Interviewer: The target is a DUF695 domain-containing protein from Sphingomonas, possibly just one domain of it: MSDVGPDADGWLFLTSAAGETPIIARVRAQPPSEVEREENPDLVVIRWPFEAEAGAFPGEDLLAEMTAFEEQLFAAMDHDGWGTGVAVITANGAREWRIYTQDFERFQEGLNEALAGAAPYPLEFATFEDPDWTAYTELTRGTA

The starting binder is a nanobody, numbered sequentially along its chain: EVQLVESGGGLVQAGGSLRLSCVASGIRSPLYGMAWYRQPPGNERDWVATINNSNTNYADSVKGRFTVSRDNAKNTLYLQMNSLEPEDTATYYCWDHLFMIWGQGTLVTVSS

Predicted structure:
Amino acid sequence: MSDVGPDADGWLFLTSAAGETPIIARVRAQPPSEVEREENPDLVVIRWPFEAEAGAFPGEDLLAEMTAFEEQLFAAMDHDGWGTGVAVITANGAREWRIYTQDFERFQEGLNEALAGAAPYPLEFATFEDPDWTAYTELTRGTA
Amino acid sequence: EVQLVESGGGLVQAGGSLRLSCVASGIRSPLYGMAWYRQPPGNERDWVATINNSNTNYADSVKGRFTVSRDNAKNTLYLQMNSLEPEDTATYYCWDHLFMIWGQGTLVTVSS
């Protein structure tokens, strides 16, 4: 996974090497404190599958929908504090938002409230206990 | 630290079989999505097979000959390779999607 440099807003932009399966990612640059890890031991992966053709990236209309979802998600988490986004990964016919949270029930309540009244998005969810934030730190290995 | 360690590669005659293993260590939850890739000598890394939950997918070149499976109790991914051909000669790599990491690879050589 190649690093293309830090974003001015605290995100790293990472891409796969030429000739590999295409992966495009934004990953939070600032590592968590011990307190942040202890308070946010659960990882939620929100997955939005899409039909990928030759490219690994969504088309313009689909990207606009994904962007609208992402803006709602991050704004609500930032405002109400029920989760913190650490990565957005586009690969293998899906886009994923990776979030650490205090617990899944709090996350579900917050997300449902944030998306109230919006058209349903085609989302799939997976949850993991990851108190050491290992899934995050492995994404940033080799970027230094 | 999460690590993937492949094993089971070696030299085998065409028509033979091998079973590769990939052991994940440093993981605290069930495996999410995993895959096998291979890199023939002098070529790029090619996808071979993916397992996500109970769903499996295979590259056309290996369908019917290779089977991917896993044992969550052992945190181990397997690739059963049957009816091997010289074109299957490659270094085989394990990939974990949650951690986005590669193993070190295990060499498979199929002689004619």

How does it sit?

Designer: Structures and outcomes here are all computed predictions, not measurements. CDR3, including W95 and H97 through M100, lies against target strands and a neighbouring helix. CDR1 adds R28 and Y32, while framework V2 meets target E138.

Interviewer: What does R28L+W95E+H97N+L98A do?

Designer: R28 forms a salt bridge with target D132, W95 rests on target I23, and H97 hydrogen-bonds to target E96. L98 touches target F128 and A135, its backbone bonding to target R98. The variant ranks far lower, with no reliable pose. Losing so much nonpolar surface probably hurts, but no mutation can be singled out.

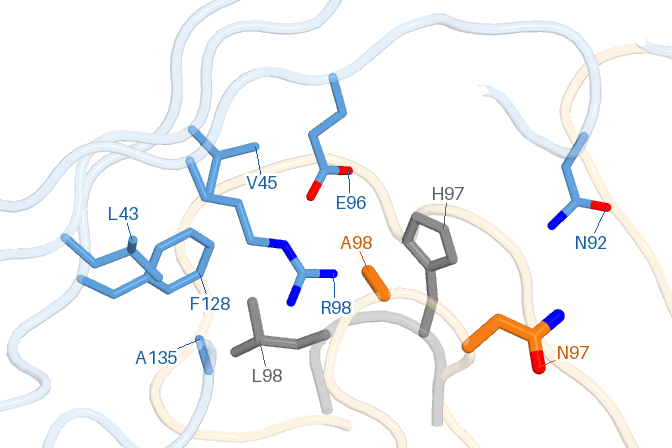
L98A and H97N near target E96, R98 and F128, with old side chains gray, new ones orange and target residues blue. In every panel, a dashed line is a polar contact in that particular model; only those that persist from model to model count as bonds in the text.

Interviewer: And P30K+L98Y?

Designer: P30, in CDR1, only grazes target F128, which L98 lies against. This also ranks far lower and finds no convincing placement. Tyrosine may be too bulky for the leucine's space.

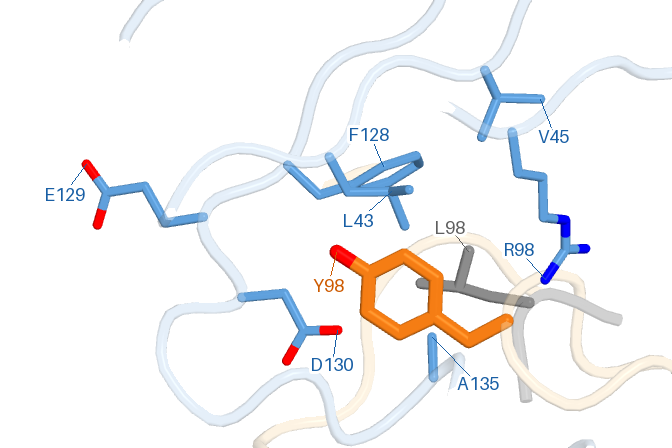
L98Y near target R98, F128 and A135.

Interviewer: What about S29N+P30E+N52I+F99Y?

Designer: S29 and P30 skim target F128, N52 in CDR2 has no lasting contact, and F99 covers target helix residues T134, A135 and E138. The variant ranks higher and becomes the parent sequence, the basis for further mutations. N29 meets target F128 and hydrogen-bonds to the backbone of target E129, I52 reaches target R47, and Y99 keeps the helix contacts. Framework Y37 and W102 gain target A18. The broader interface plausibly helps, though the mutations share the credit.

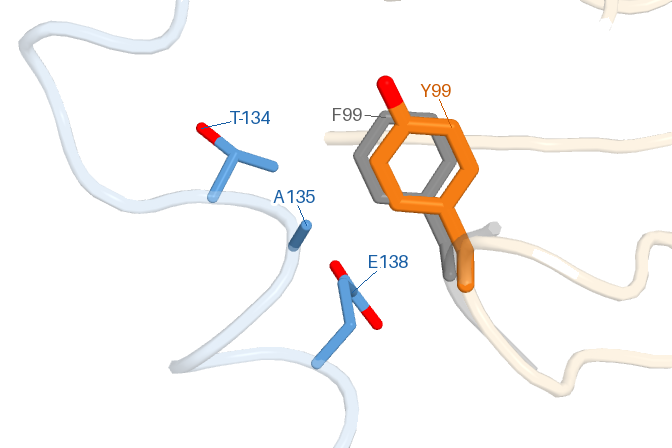
F99Y beside target T134, A135 and E138.

Interviewer: How does R28K+G33E fare?

Designer: R28 engages target P131 and D132, while G33 in CDR1 has no consistent partner. The pair ranks higher and is carried forward. Yet K28 loses those contacts, E33 sits near the like-charged target E96, and binder Y32 loses its hydrogen bond to that residue. The gain may come from new framework hydrogen bonds, from Y37 to target A18 and T21 and from W47 to target E20.

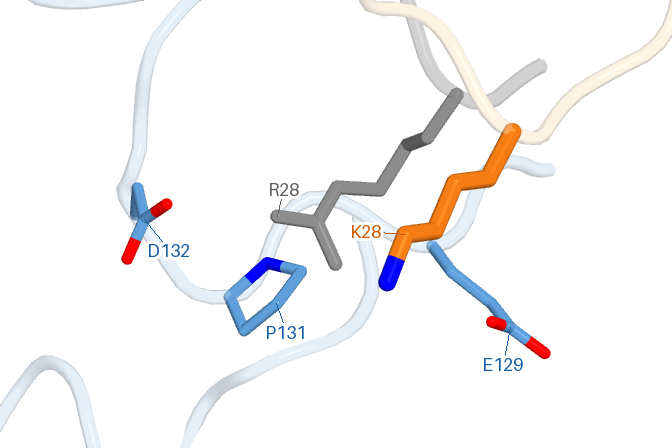
R28K near target E129, P131 and D132.

Interviewer: What happens with Y99P+M100I?

Designer: Y99 lies on target T134 and A135, and M100 nestles against target I23, I89 and L139. The result ranks far lower, without a dependable pose. Proline removes the ring and constrains the backbone, which could distort CDR3.

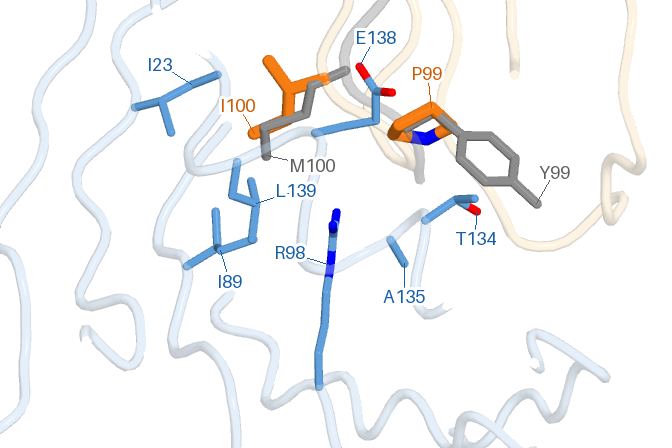
M100I and Y99P near target I23, I89, A135 and L139.

Interviewer: Take Y32F+I52A+L98I+Y99R.

Designer: Y32 spans target V45, A126 and F128, and I52 now just brushes target R47. L98 and Y99 both meet target A135. This ranks far lower, and the pose shifts. F32 keeps only target F128, and A52 has no steady partner. Both I98 and R99 lose target A135, though R99 hydrogen-bonds to target T134. That bond apparently cannot offset the lost packing.

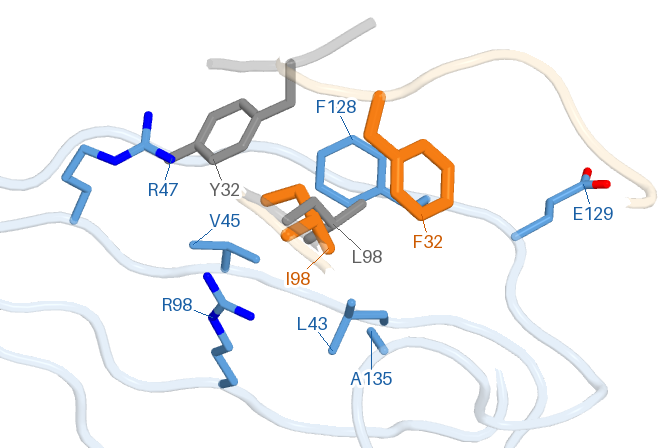
L98I and Y32F near target V45, F128 and A135.

Interviewer: And K28R+S54G?

Designer: Neither K28 nor S54, in CDR2, holds a steady contact. The variant ranks higher, giving a new parent sequence. R28 again rests on target P131 and pairs with target D132, while G54 stays unengaged. Arginine's long reach and broad charged tip likely help, although the glycine could matter through loop shape.

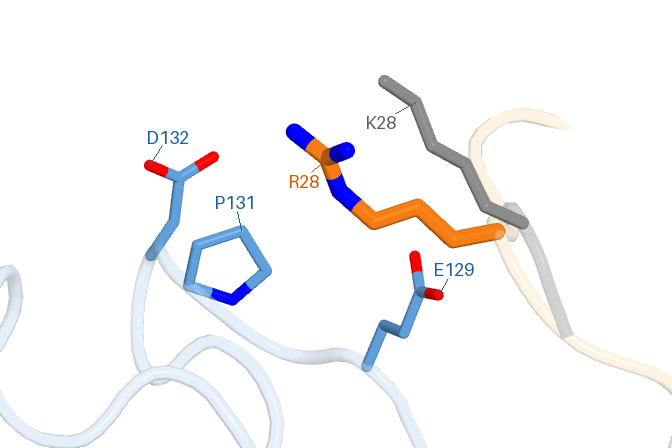
K28R near target E129, P131 and D132.

Interviewer: What comes of I52M+M100I?

Designer: I52 leans on target R47, and M100 on target I23, I89 and L139. The pair ranks lower. M52 hardly reaches its partner, and I100 loses target I23, perhaps being too short. N29 also loses its contacts, and new ones from binder E1 and V2 to the target helix seem not to compensate.

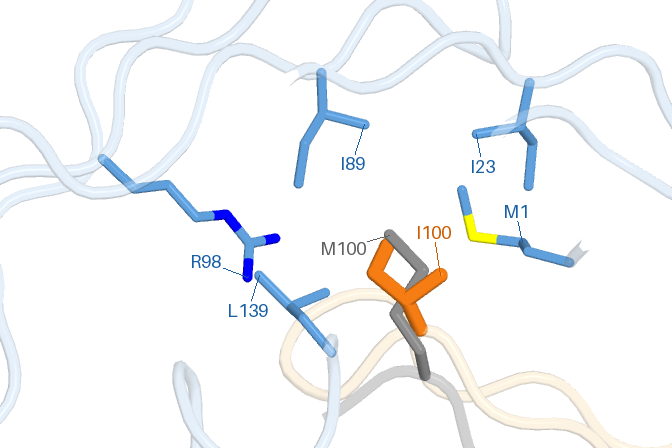
M100I near target I23, I89 and L139.

Interviewer: How about R28I+L98D?

Designer: R28 supplies the salt bridge to target D132, and L98 sits against target F128 and A135. Here the variant ranks far lower, and no trustworthy pose emerges. Isoleucine cannot pair with a charge, and burying aspartate at a nonpolar site is probably costly.

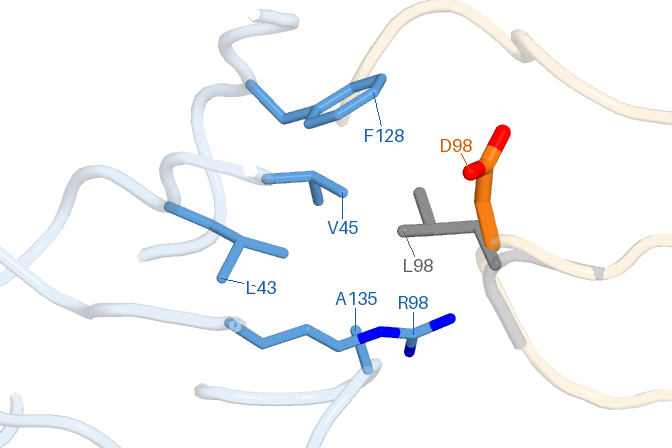
L98D overlaid on the parent's pose, near target R98, F128 and A135.

Interviewer: What does I52T+Y99N give?

Designer: I52 touches target R47, and Y99 covers target T134, A135 and E138. Together the mutations rank far lower. T52 has no stable contact, and N99 retains only target E138. These smaller polar side chains presumably leave too much surface uncovered.

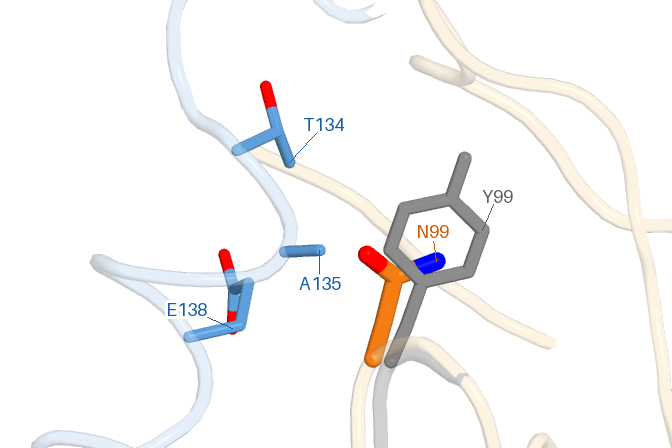
Y99N beside target T134, A135 and E138.

Interviewer: And R28K+N53D?

Designer: R28 meets target P131 and D132, while N53 in CDR2 grazes target E124. This one ranks lower. K28 keeps the salt bridge but not the proline contact, D53 has no steady partner, and binder W47 loses its bond to target E20. Lysine was tolerated alongside G33E, so an added acid near target E124 may share the blame.

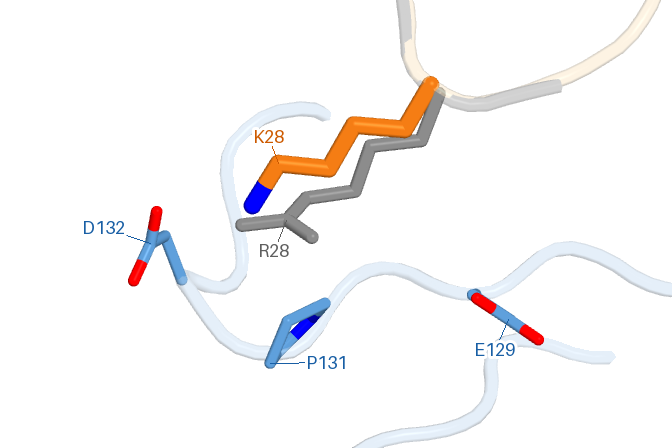
R28K beside target P131 and D132.

Interviewer: Where does L98I+I101Y land?

Designer: L98 contacts target R98, F128 and A135, whereas I101 in CDR3 scarcely reaches target E138. The variant ranks far lower. Y101 remains peripheral, and I98 again loses target A135, while binder Y32 loses target V45. Branching next to the backbone may fit poorly at 98, though that mutation is never isolated.

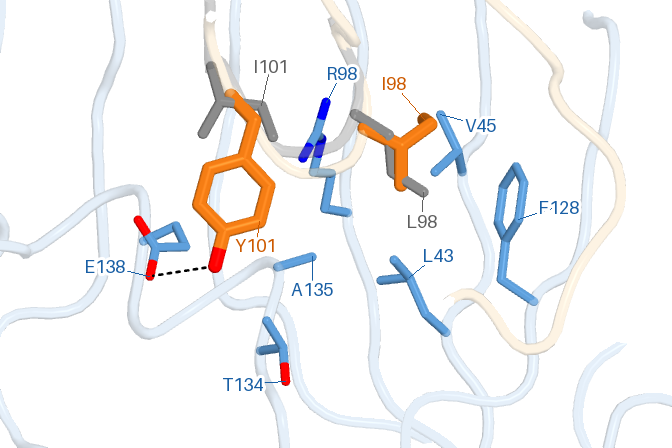
L98I and I101Y near target F128, A135 and E138.

Interviewer: What about N29S+E30P+E33G+I52L?

Designer: N29 engages target F128 and E129, E30 skims target F128, E33 sits near target E96, and I52 touches target R47. The combination ranks far lower. Local contacts hardly explain it: S29, P30 and L52 keep them, and G33 removes a like-charge pairing. However, framework hydrogen bonds to target E20 and T21 disappear, suggesting these positions influence how the whole nanobody sits.

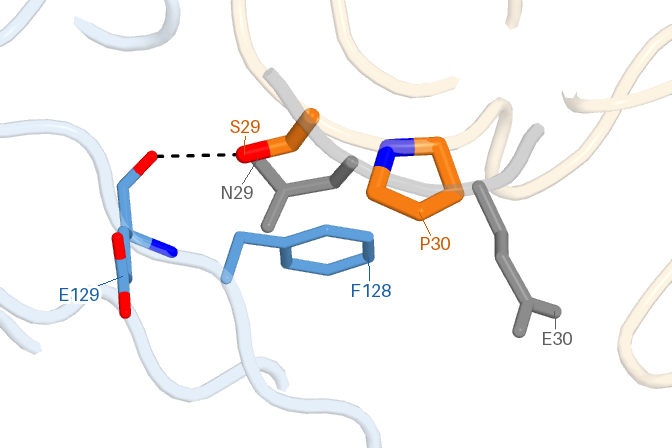
N29S and E30P near target F128 and E129.

Interviewer: How does R28H+Y32D do?

Designer: R28 holds target P131 and D132, and Y32 spreads over target V45, A126 and F128. It ranks far lower. H28 merely brushes target E129, D32 keeps only target F128, and several framework contacts go. Both replacements are probably too short, and aspartate suits a nonpolar patch badly.

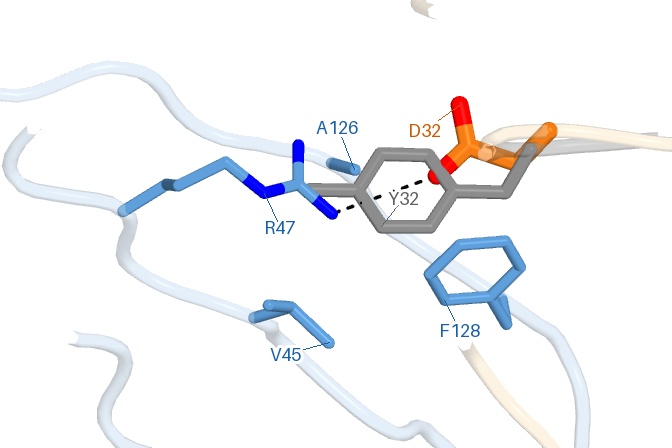
Y32D near target V45, A126 and F128.

Interviewer: And Y32L+L98D?

Designer: Y32 and L98 both press on target F128. With both replaced, the variant ranks far lower and has no credible pose. Losing a ring and adding a charge around that phenylalanine likely disrupts the packing.

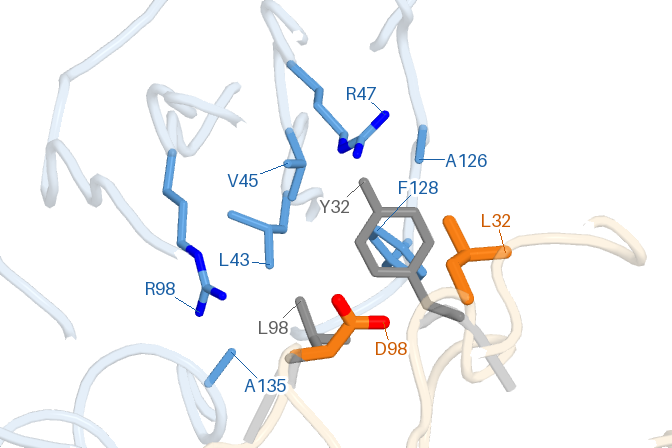
Y32L and L98D overlaid on the parent's pose, near target V45, F128 and A135.

Interviewer: What happens with N29P+W95G?

Designer: N29 touches target F128 and bonds to the backbone of target E129, while W95 rests on target A18 and I23. This ranks far lower, with its placement unresolved. Proline cannot donate a hydrogen bond and glycine gives up the whole indole ring, so either could be responsible.

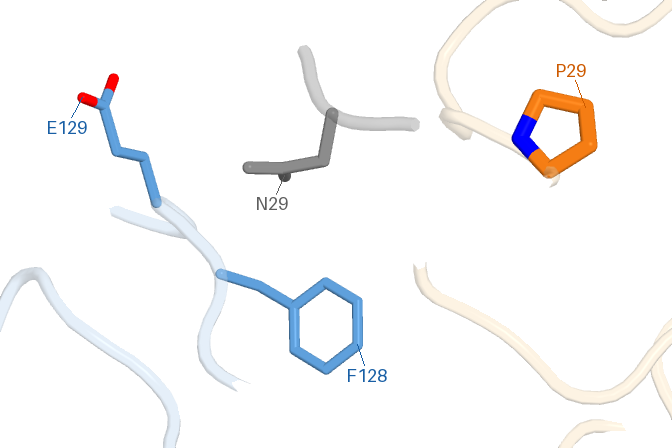
N29P overlaid on the parent's pose, near target F128 and E129.

Interviewer: Which design is best overall?

Designer: The one carrying S29N+P30E+G33E+N52I+S54G+F99Y, with arginine restored at 28. It ranks far higher than the start, and its predicted interface is moderately confident: EVQLVESGGGLVQAGGSLRLSCVASGIRNELYEMAWYRQPPGNERDWVATIINGNTNYADSVKGRFTVSRDNAKNTLYLQMNSLEPEDTATYYCWDHLYMIWGQGTLVTVSS

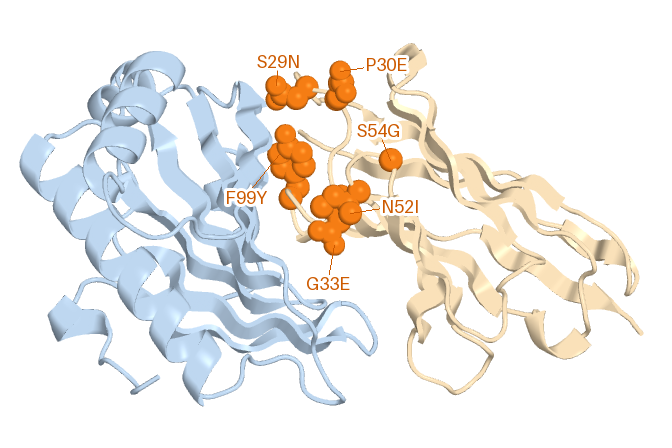
The final complex, with the target pale blue, the binder pale orange and side chains that differ from the start as orange spheres.

Interviewer: So what does this target want from a binder?

Designer: The predictions favor a largely nonpolar CDR3: tryptophan at 95 on target A18 and I23, leucine at 98 against target F128 and A135, an aromatic ring at 99 on the helix, and methionine at 100 reaching target I23, I89 and L139. H97 adds hydrogen bonds to target E96 and R98.

Around that core, they favor tyrosine at 32 over the target's strands, arginine at 28 for target P131 and D132, a small hydrogen-bond donor at 29, and isoleucine at 52. Framework Y37, R45 and W47 engage the target from A18 to T21. E33 belongs to the best design despite its like-charged neighbour.

They disfavor reshaping or charging position 98, giving up the rings at 32, 95 or 99, and placing proline at 29 or 99. Since the mutations always come in groups, these preferences remain inferences.